Interviewer: The target is an Xcc1710-like domain-containing protein from Pseudomonadota.

Target sequence: MDITEDIADAKFMITGYKSDCVLINHEPHHKSVIVSPDTLISPWEVTDISQLSETTLASILDNHPENGLPEIVIMGTGETLILPEPKIIALFAQHQIGLETMNTSAACRTYGILVAEGRKATAAIIF

Starting minibinder sequence: EDFFFFLLRRYFPDYSEEERKKFEKQYEEVKKELEKFGVTGARARLALDLFFSQMRRALRRNQ

Modelled complex:
């Protein structure tokens, strides 16, 4: 069952994943992406979690004119969970955004669940 | 500190001494950054709690 089909007003859904790509609205994206129900950034320049900074996270942390900041960011770090650096944890806490890192398959599923629940979630998938 | 040990017992009740030292160092690093960003009180505790929860998940999944 495709969880994303339960959300009528979401513009961008994660509809699957493979070892080398994530499917967004059934289209493969082989490079890192940032995706929310109303916004898609593909490609995202980050290819490793060590590259996270205020600059590379600007698209998440800067004011979005139409929908504000996400409640939670789900970050897919590849085949295994990789913890972010302490400064990144603090940066998200400062913006009152929850940050959860997990392997990419779990991130895709968790994003789908959160969007289906009507939560204001963003997925950041690093390839 | 008292909150570090609260988290340690909550997420890693069977910790080794080597693990305690590693987790305490990571806790203090995150706490220092939270203070630098002006994050205190309940928000800081929530961030540290989430960090420990994710650390437990990382250790379980990477084994």
């Amino acid at each position: 069952m495709d969880i994303t089909e339960d959300i009528a007003d979401a513009k961008f859904m994660i509809t699957g994943y493979k070892s080398d790509c994530v499917l967004i609205n059934h289209e493969p994206h082989h490079k890192s992406v940032i995706v929310s129900p109303d916004t898609l950034i593909s490609p995202w320049e980050v290819t490793d979690i060590s590259q996270l900074s205020e600059t590379t996270l600007a698209s998440i942390l800067d004011n979005h004119p139409e929908n504000g900041l996400p409640e939670i960011v789900i970050m897919g770090t590849g085949e295994t969970l990789i913890l972010p650096e302490p400064k990144i944890i603090a940066l998200f806490a400062q913006h009152q955004i929850g940050l959860e890192t997990m392997n990419t398959s779990a991130a895709c599923r968790t994003y789908g669940i959160l969007v289906a629940e009507g939560r204001k979630a963003t997925a950041a998938i690093i390839f | 500190e008292d909150f570090f040990f609260f988290l340690l017992r909550r997420y890693f009740p069977d910790y080794s001494e080597e693990e305690r030292k590693k987790f305490e160092k990571q806790y203090e690093e995150v706490k220092k950054e939270l203070e630098k960003f002006g994050v205190t009180g309940a928000r800081a505790r929530l961030a540290l709690d989430l960090f420990f929860s994710q650390m437990r998940r990382a250790l379980r999944r990477n084994q």

Designer: All structures and changes in binding here are predictions, not measurements.

Interviewer: What does E29R do in the binder's second helix?

Designer: It is predicted to be neutral. Glutamate and arginine both only graze target Pro86, which may be why reversing the charge matters little. The starting design remains the reference, the best so far, on which each candidate is built and judged.

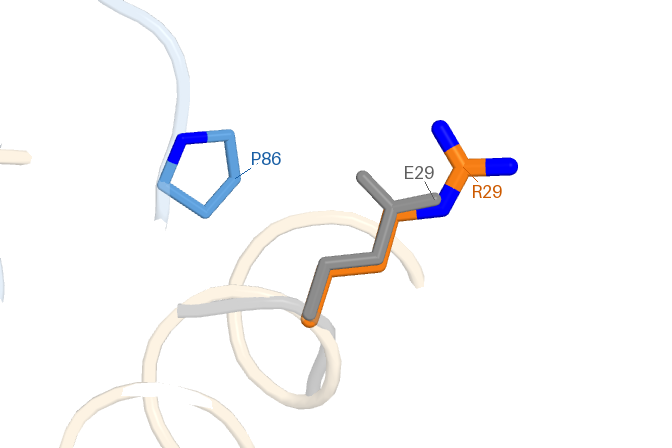
E29R beside target Pro86, with the old side chain gray, the new one orange and the target blue. Only one of the repeated predictions is pictured each time, with dashes for its possible hydrogen bonds; the text goes by what most predictions agree on, which may be fewer bonds.

Interviewer: And E33P, a turn along?

Designer: That is a far poorer predicted binder. Glu33 rests against target Pro86 and Lys87, whereas proline meets Lys87 and Ala90. Losing a negative charge near the lysine may hurt, and proline probably strains the helix too.

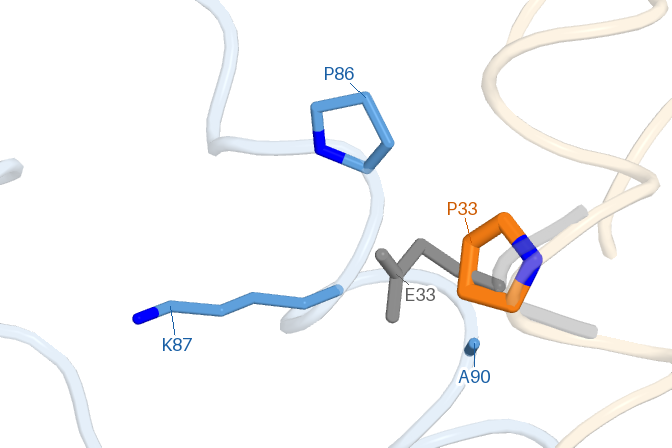
E33P with target Pro86, Lys87 and Ala90.

Interviewer: What about F37M+M55F, in the second and third helices?

Designer: The pair is inferior by the score. Met37 keeps phenylalanine's contacts with target Ala90, Leu91 and Gln94 and adds Lys87, while Phe55, like methionine, touches target Leu83. Binder Phe51 gains Leu83, but binder Ala58 loses target Leu81. Neither mutation can be blamed alone.

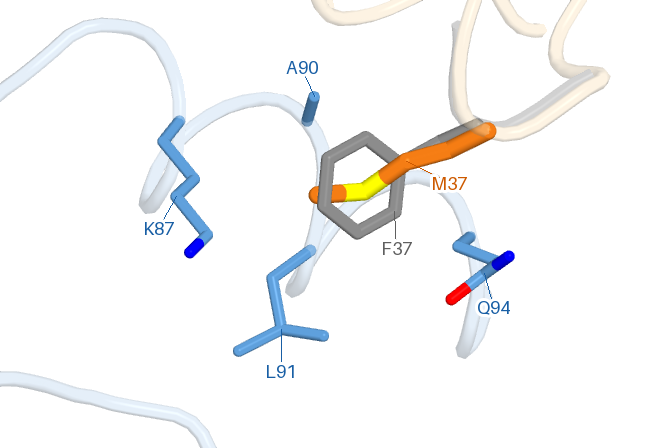
F37M with target Lys87, Ala90, Leu91 and Gln94.

Interviewer: How does V30L fare in the second helix?

Designer: It is predicted to be deleterious. Both side chains lie against target Pro86 and Ile89, so the contacts don't explain it. Perhaps the space suits compact valine better.

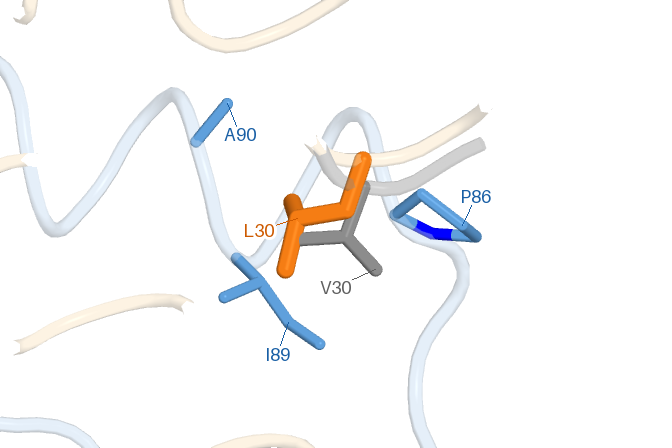
V30L with target Pro86, Ile89 and Ala90.

Interviewer: And V39W, in the loop after that helix?

Designer: It is far inferior by the score. Val39 nestles against target Ala93 and Gln94, but with tryptophan the binder cannot be placed reliably. The large ring probably lacks room.

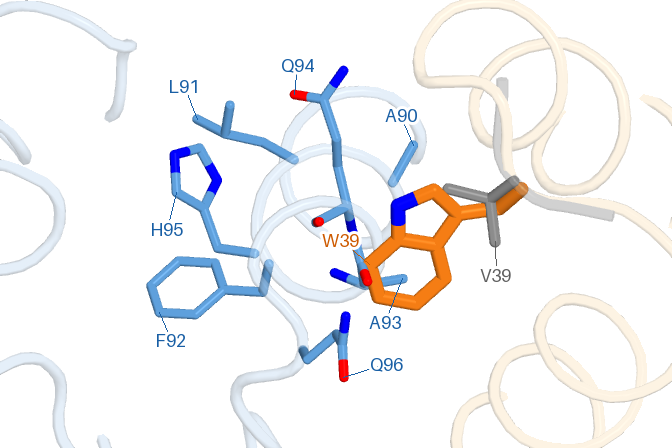
V39W overlaid on the reference pose, near target Ala90, Ala93, Gln94 and Gln96.

Interviewer: What happens with A47G+Q54R in the third helix?

Designer: This candidate is a much poorer predicted binder. Ala47 skims target Ile89 and Ala93, while Gln54 touches target Glu100 and hydrogen-bonds to Leu99 and Thr101. The mutant's position is uncertain. Glycine could loosen the helix, or arginine could crowd the target's strand.

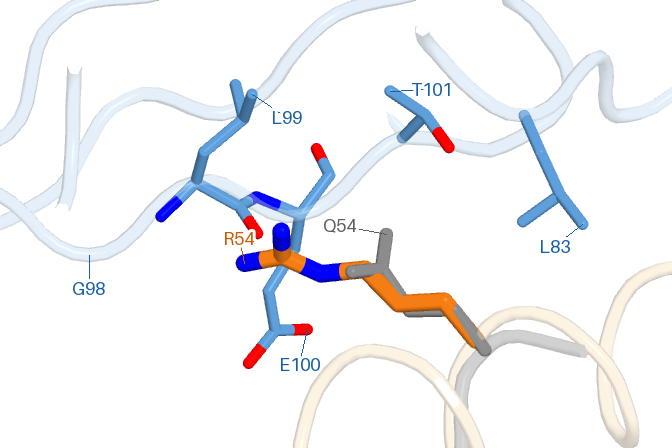
Q54R overlaid on the reference pose, near target Leu99, Glu100 and Thr101.

Interviewer: And R61K+N62V, at that helix's end?

Designer: The score is essentially unchanged, so the reference stays. Lysine brushes target Asn103 as arginine does. Valine gives up Asn62's hydrogen bond to the backbone of target Leu81, suggesting that bond is dispensable.

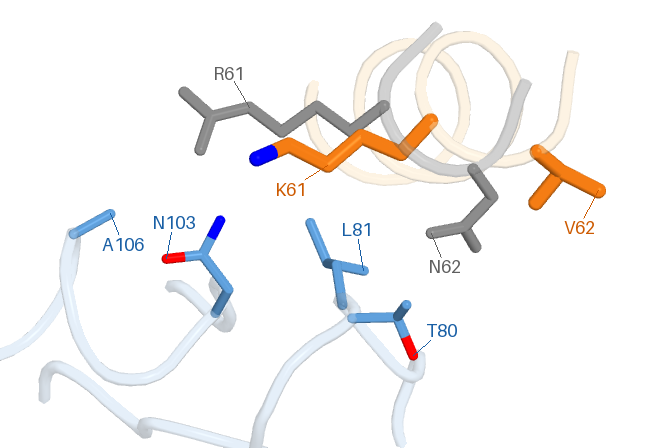
R61K+N62V with target Thr80, Leu81 and Asn103.

Interviewer: Back in the second helix, what of L34W?

Designer: It is predicted to be strongly deleterious. Leu34 sits against target Ala90, and tryptophan leaves no dependable arrangement of the complex. The helices likely approach too closely for such bulk.

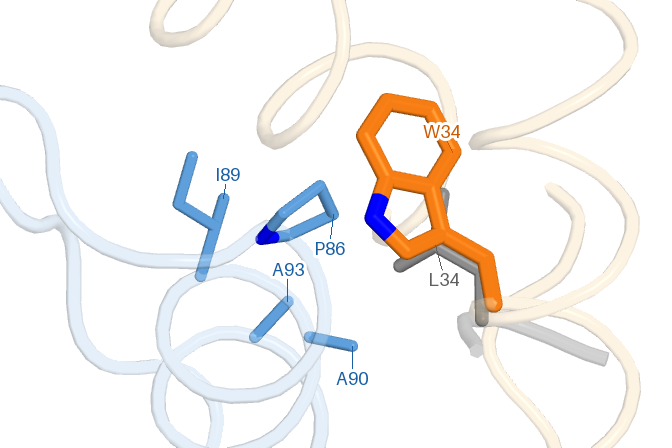
L34W with target Pro86, Ile89, Ala90 and Ala93.

Interviewer: What does S53R+Q54A do in the third helix?

Designer: It is predicted to be beneficial and becomes the reference. Ser53 has no lasting contact, but Arg53 forms a salt bridge with target Glu100. Ala54 surrenders glutamine's hydrogen bonds and only grazes target Leu81, Leu83 and Thr101. Elsewhere, binder Arg57 gains a hydrogen bond to the Thr101 backbone, and binder Leu50 and Phe37 reach target Gly98 and Lys87, respectively. The charge pairing may help, and alanine may let the helix settle, but their contributions cannot be separated.

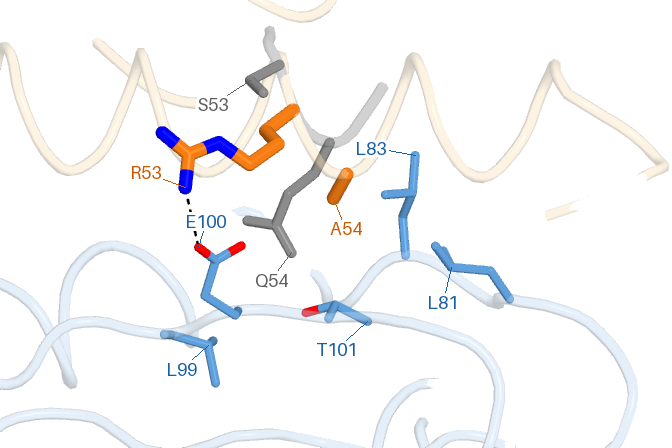
S53R+Q54A with target Leu81, Leu83, Glu100 and Thr101.

Interviewer: On that reference, how about V30F+R43L?

Designer: It is far inferior by the score. Val30 contacts target Pro86 and Ile89, and third-helix Arg43 contacts target Gln96, but the mutant has no trustworthy placement. Given V30L, I suspect bulk at position 30, though Leu43 may contribute.

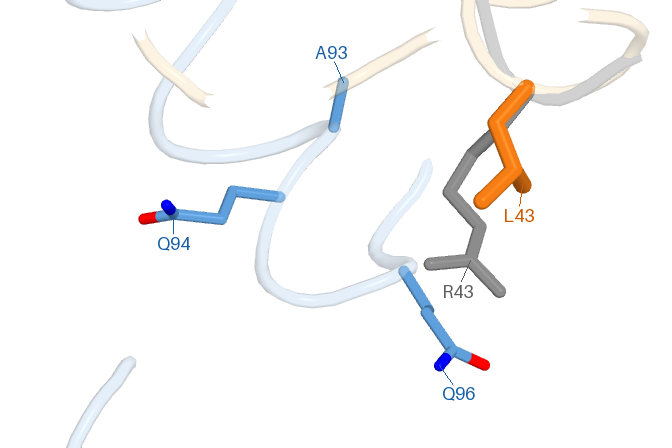
R43L overlaid on the reference pose, near target Ala93, Gln94 and Gln96.

Interviewer: And A47L+F51Y, both in the third helix?

Designer: Together they make a far poorer predicted binder. Ala47 and Phe51 both face target Ile89, and after mutation the docking is unclear. Leucine might overfill the gap, or tyrosine might bury its hydroxyl without a partner.

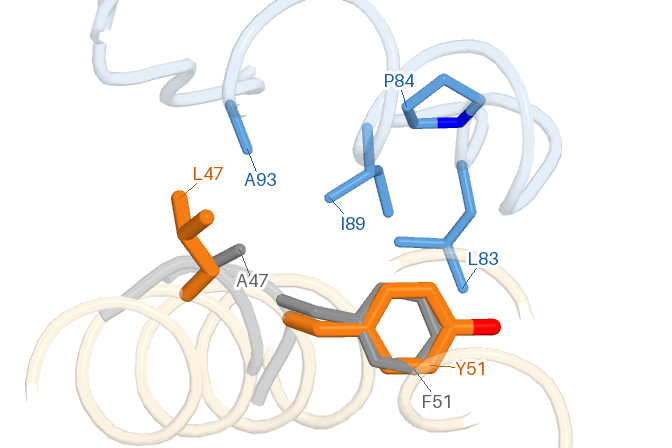
A47L+F51Y with target Leu83, Pro84, Ile89 and Ala93.

Interviewer: What about F37V alone?

Designer: It is predicted to be neutral and is not kept. Valine retains target Ala90 and Gln94 but loses Lys87, Leu91 and the backbone hydrogen bond to Gln94. The aromatic ring seems unnecessary despite its reach.

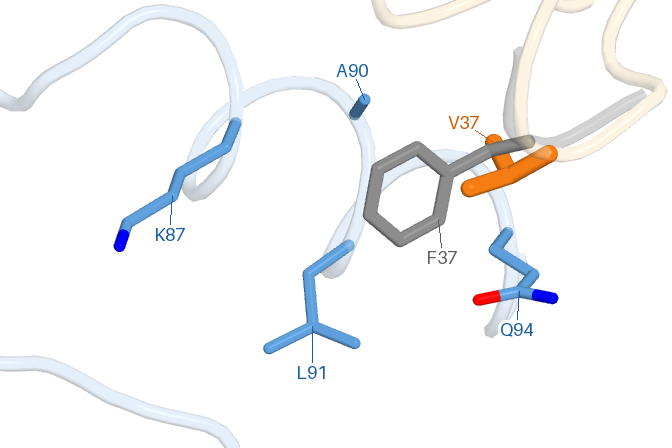
F37V with target Lys87, Ala90, Leu91 and Gln94.

Interviewer: How does E33R compare?

Designer: By the score, it is much inferior. Arginine keeps target Pro86 and Lys87 and adds Ala90, while binder Phe37 loses Lys87. Repulsion from that lysine is plausible. Since proline also fares badly, glutamate's charge may matter, although no salt bridge is modelled.

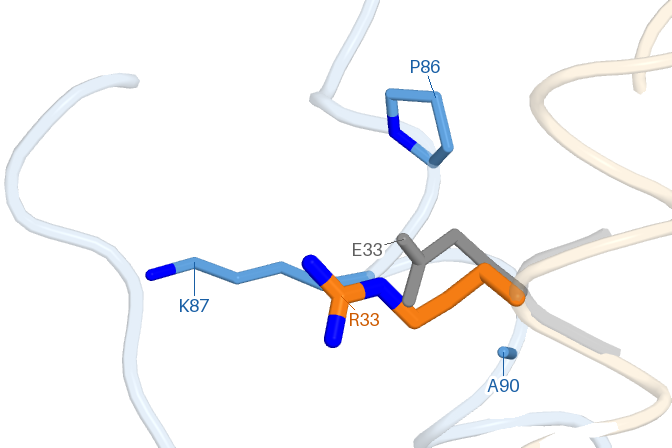
E33R with target Pro86, Lys87 and Ala90.

Interviewer: And R60A, late in the third helix?

Designer: Predicted binding is about level, and the reference stands. Neither side chain engages the target steadily.

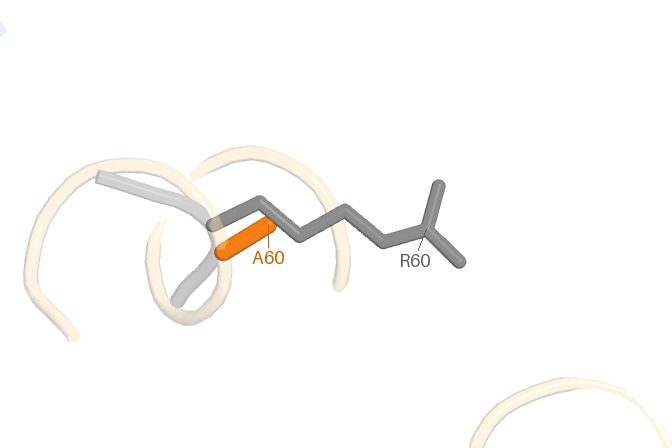
R60A, with no target residue near enough to draw.

Interviewer: What about its neighbor, R61E?

Designer: This is a better predicted binder and becomes the reference. Arg61 has no stable contact in this background. Glutamate lies against target Thr80, Leu81 and Asn103, hydrogen-bonding to Asn103 and the Leu81 backbone. A carboxylate accepts hydrogen bonds, whereas arginine and lysine donate them, which probably explains its fit with these loops.

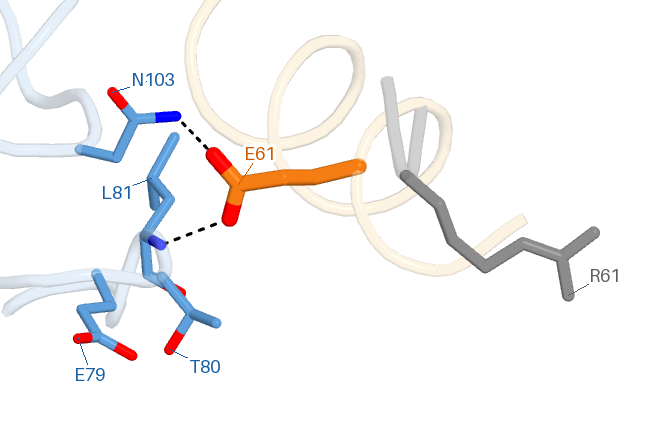
R61E with target Glu79, Thr80, Leu81 and Asn103.

Interviewer: What follows from F37Y+R43S?

Designer: The pair is predicted to be neutral and is left out. Tyr37 keeps phenylalanine's contacts except target Lys87. Ser43 loses target Gln96 and just skims Ala93, so arginine's contact appears expendable.

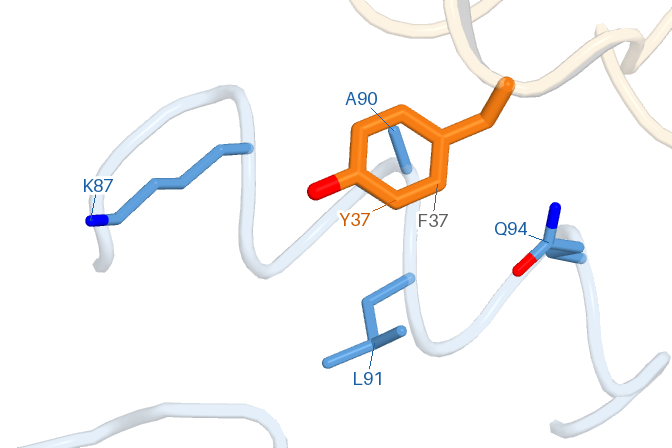
F37Y with target Lys87, Ala90, Leu91 and Gln94.

Interviewer: And R43Q+F51M?

Designer: It is comparable by the score, so the reference holds. Gln43 still meets target Gln96, and Met51 covers target Leu83 and Ile89 as phenylalanine does. Binder Phe37 and Met55 lose target Lys87 and Leu83, respectively. A flexible nonpolar chain apparently can replace the ring.

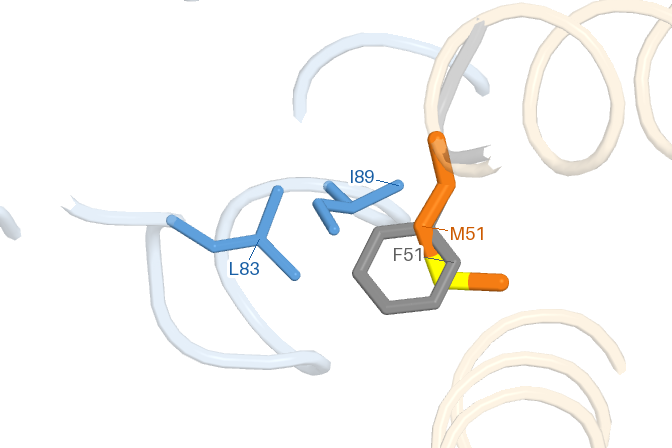
F51M with target Leu83 and Ile89.

Interviewer: Which design is best overall?

Designer: The one carrying S53R+Q54A+R61E, a far better predicted binder than the start, with a confidently modelled interface.

Final sequence: EDFFFFLLRRYFPDYSEEERKKFEKQYEEVKKELEKFGVTGARARLALDLFFRAMRRALRENQ

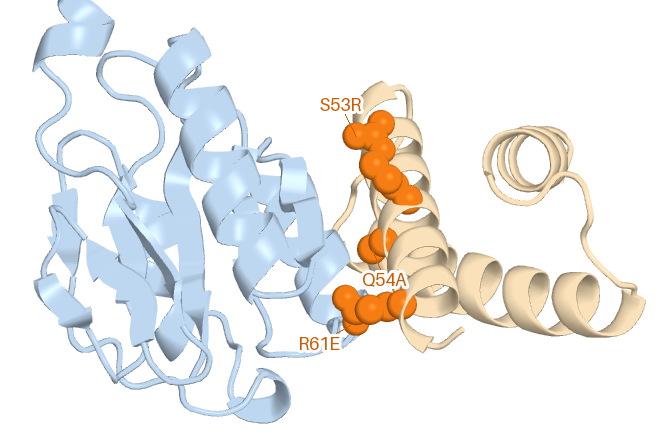
The final complex, with the target pale blue, the binder pale orange and the S53R+Q54A+R61E side chains as orange spheres.

Interviewer: What does this target want from a binder?

Designer: The predictions favor a snug nonpolar face against the target's Pro86 to Gln94 helix and nearby Leu83. The binder supplies Val30, Leu34, Val39, Phe51 and Met55, with small Ala47 alongside and acidic Glu33 near target Lys87.

They also favor polar partners for the adjoining strand and loops: binder Arg53 and Arg57 pairing with target Glu100, accompanied by small Ala54, and binder Glu61 hydrogen-bonding to target Leu81 and Asn103. Binder positions 29, 37, 43, 60 and 62 tolerate some variation, and methionine appears acceptable at 51.

They disfavor extra bulk at 30, tryptophan at 34 or 39, and proline or arginine at 33. F37M+M55F, A47G+Q54R and A47L+F51Y are also disfavored, though only as pairs, since none of those mutations is seen alone.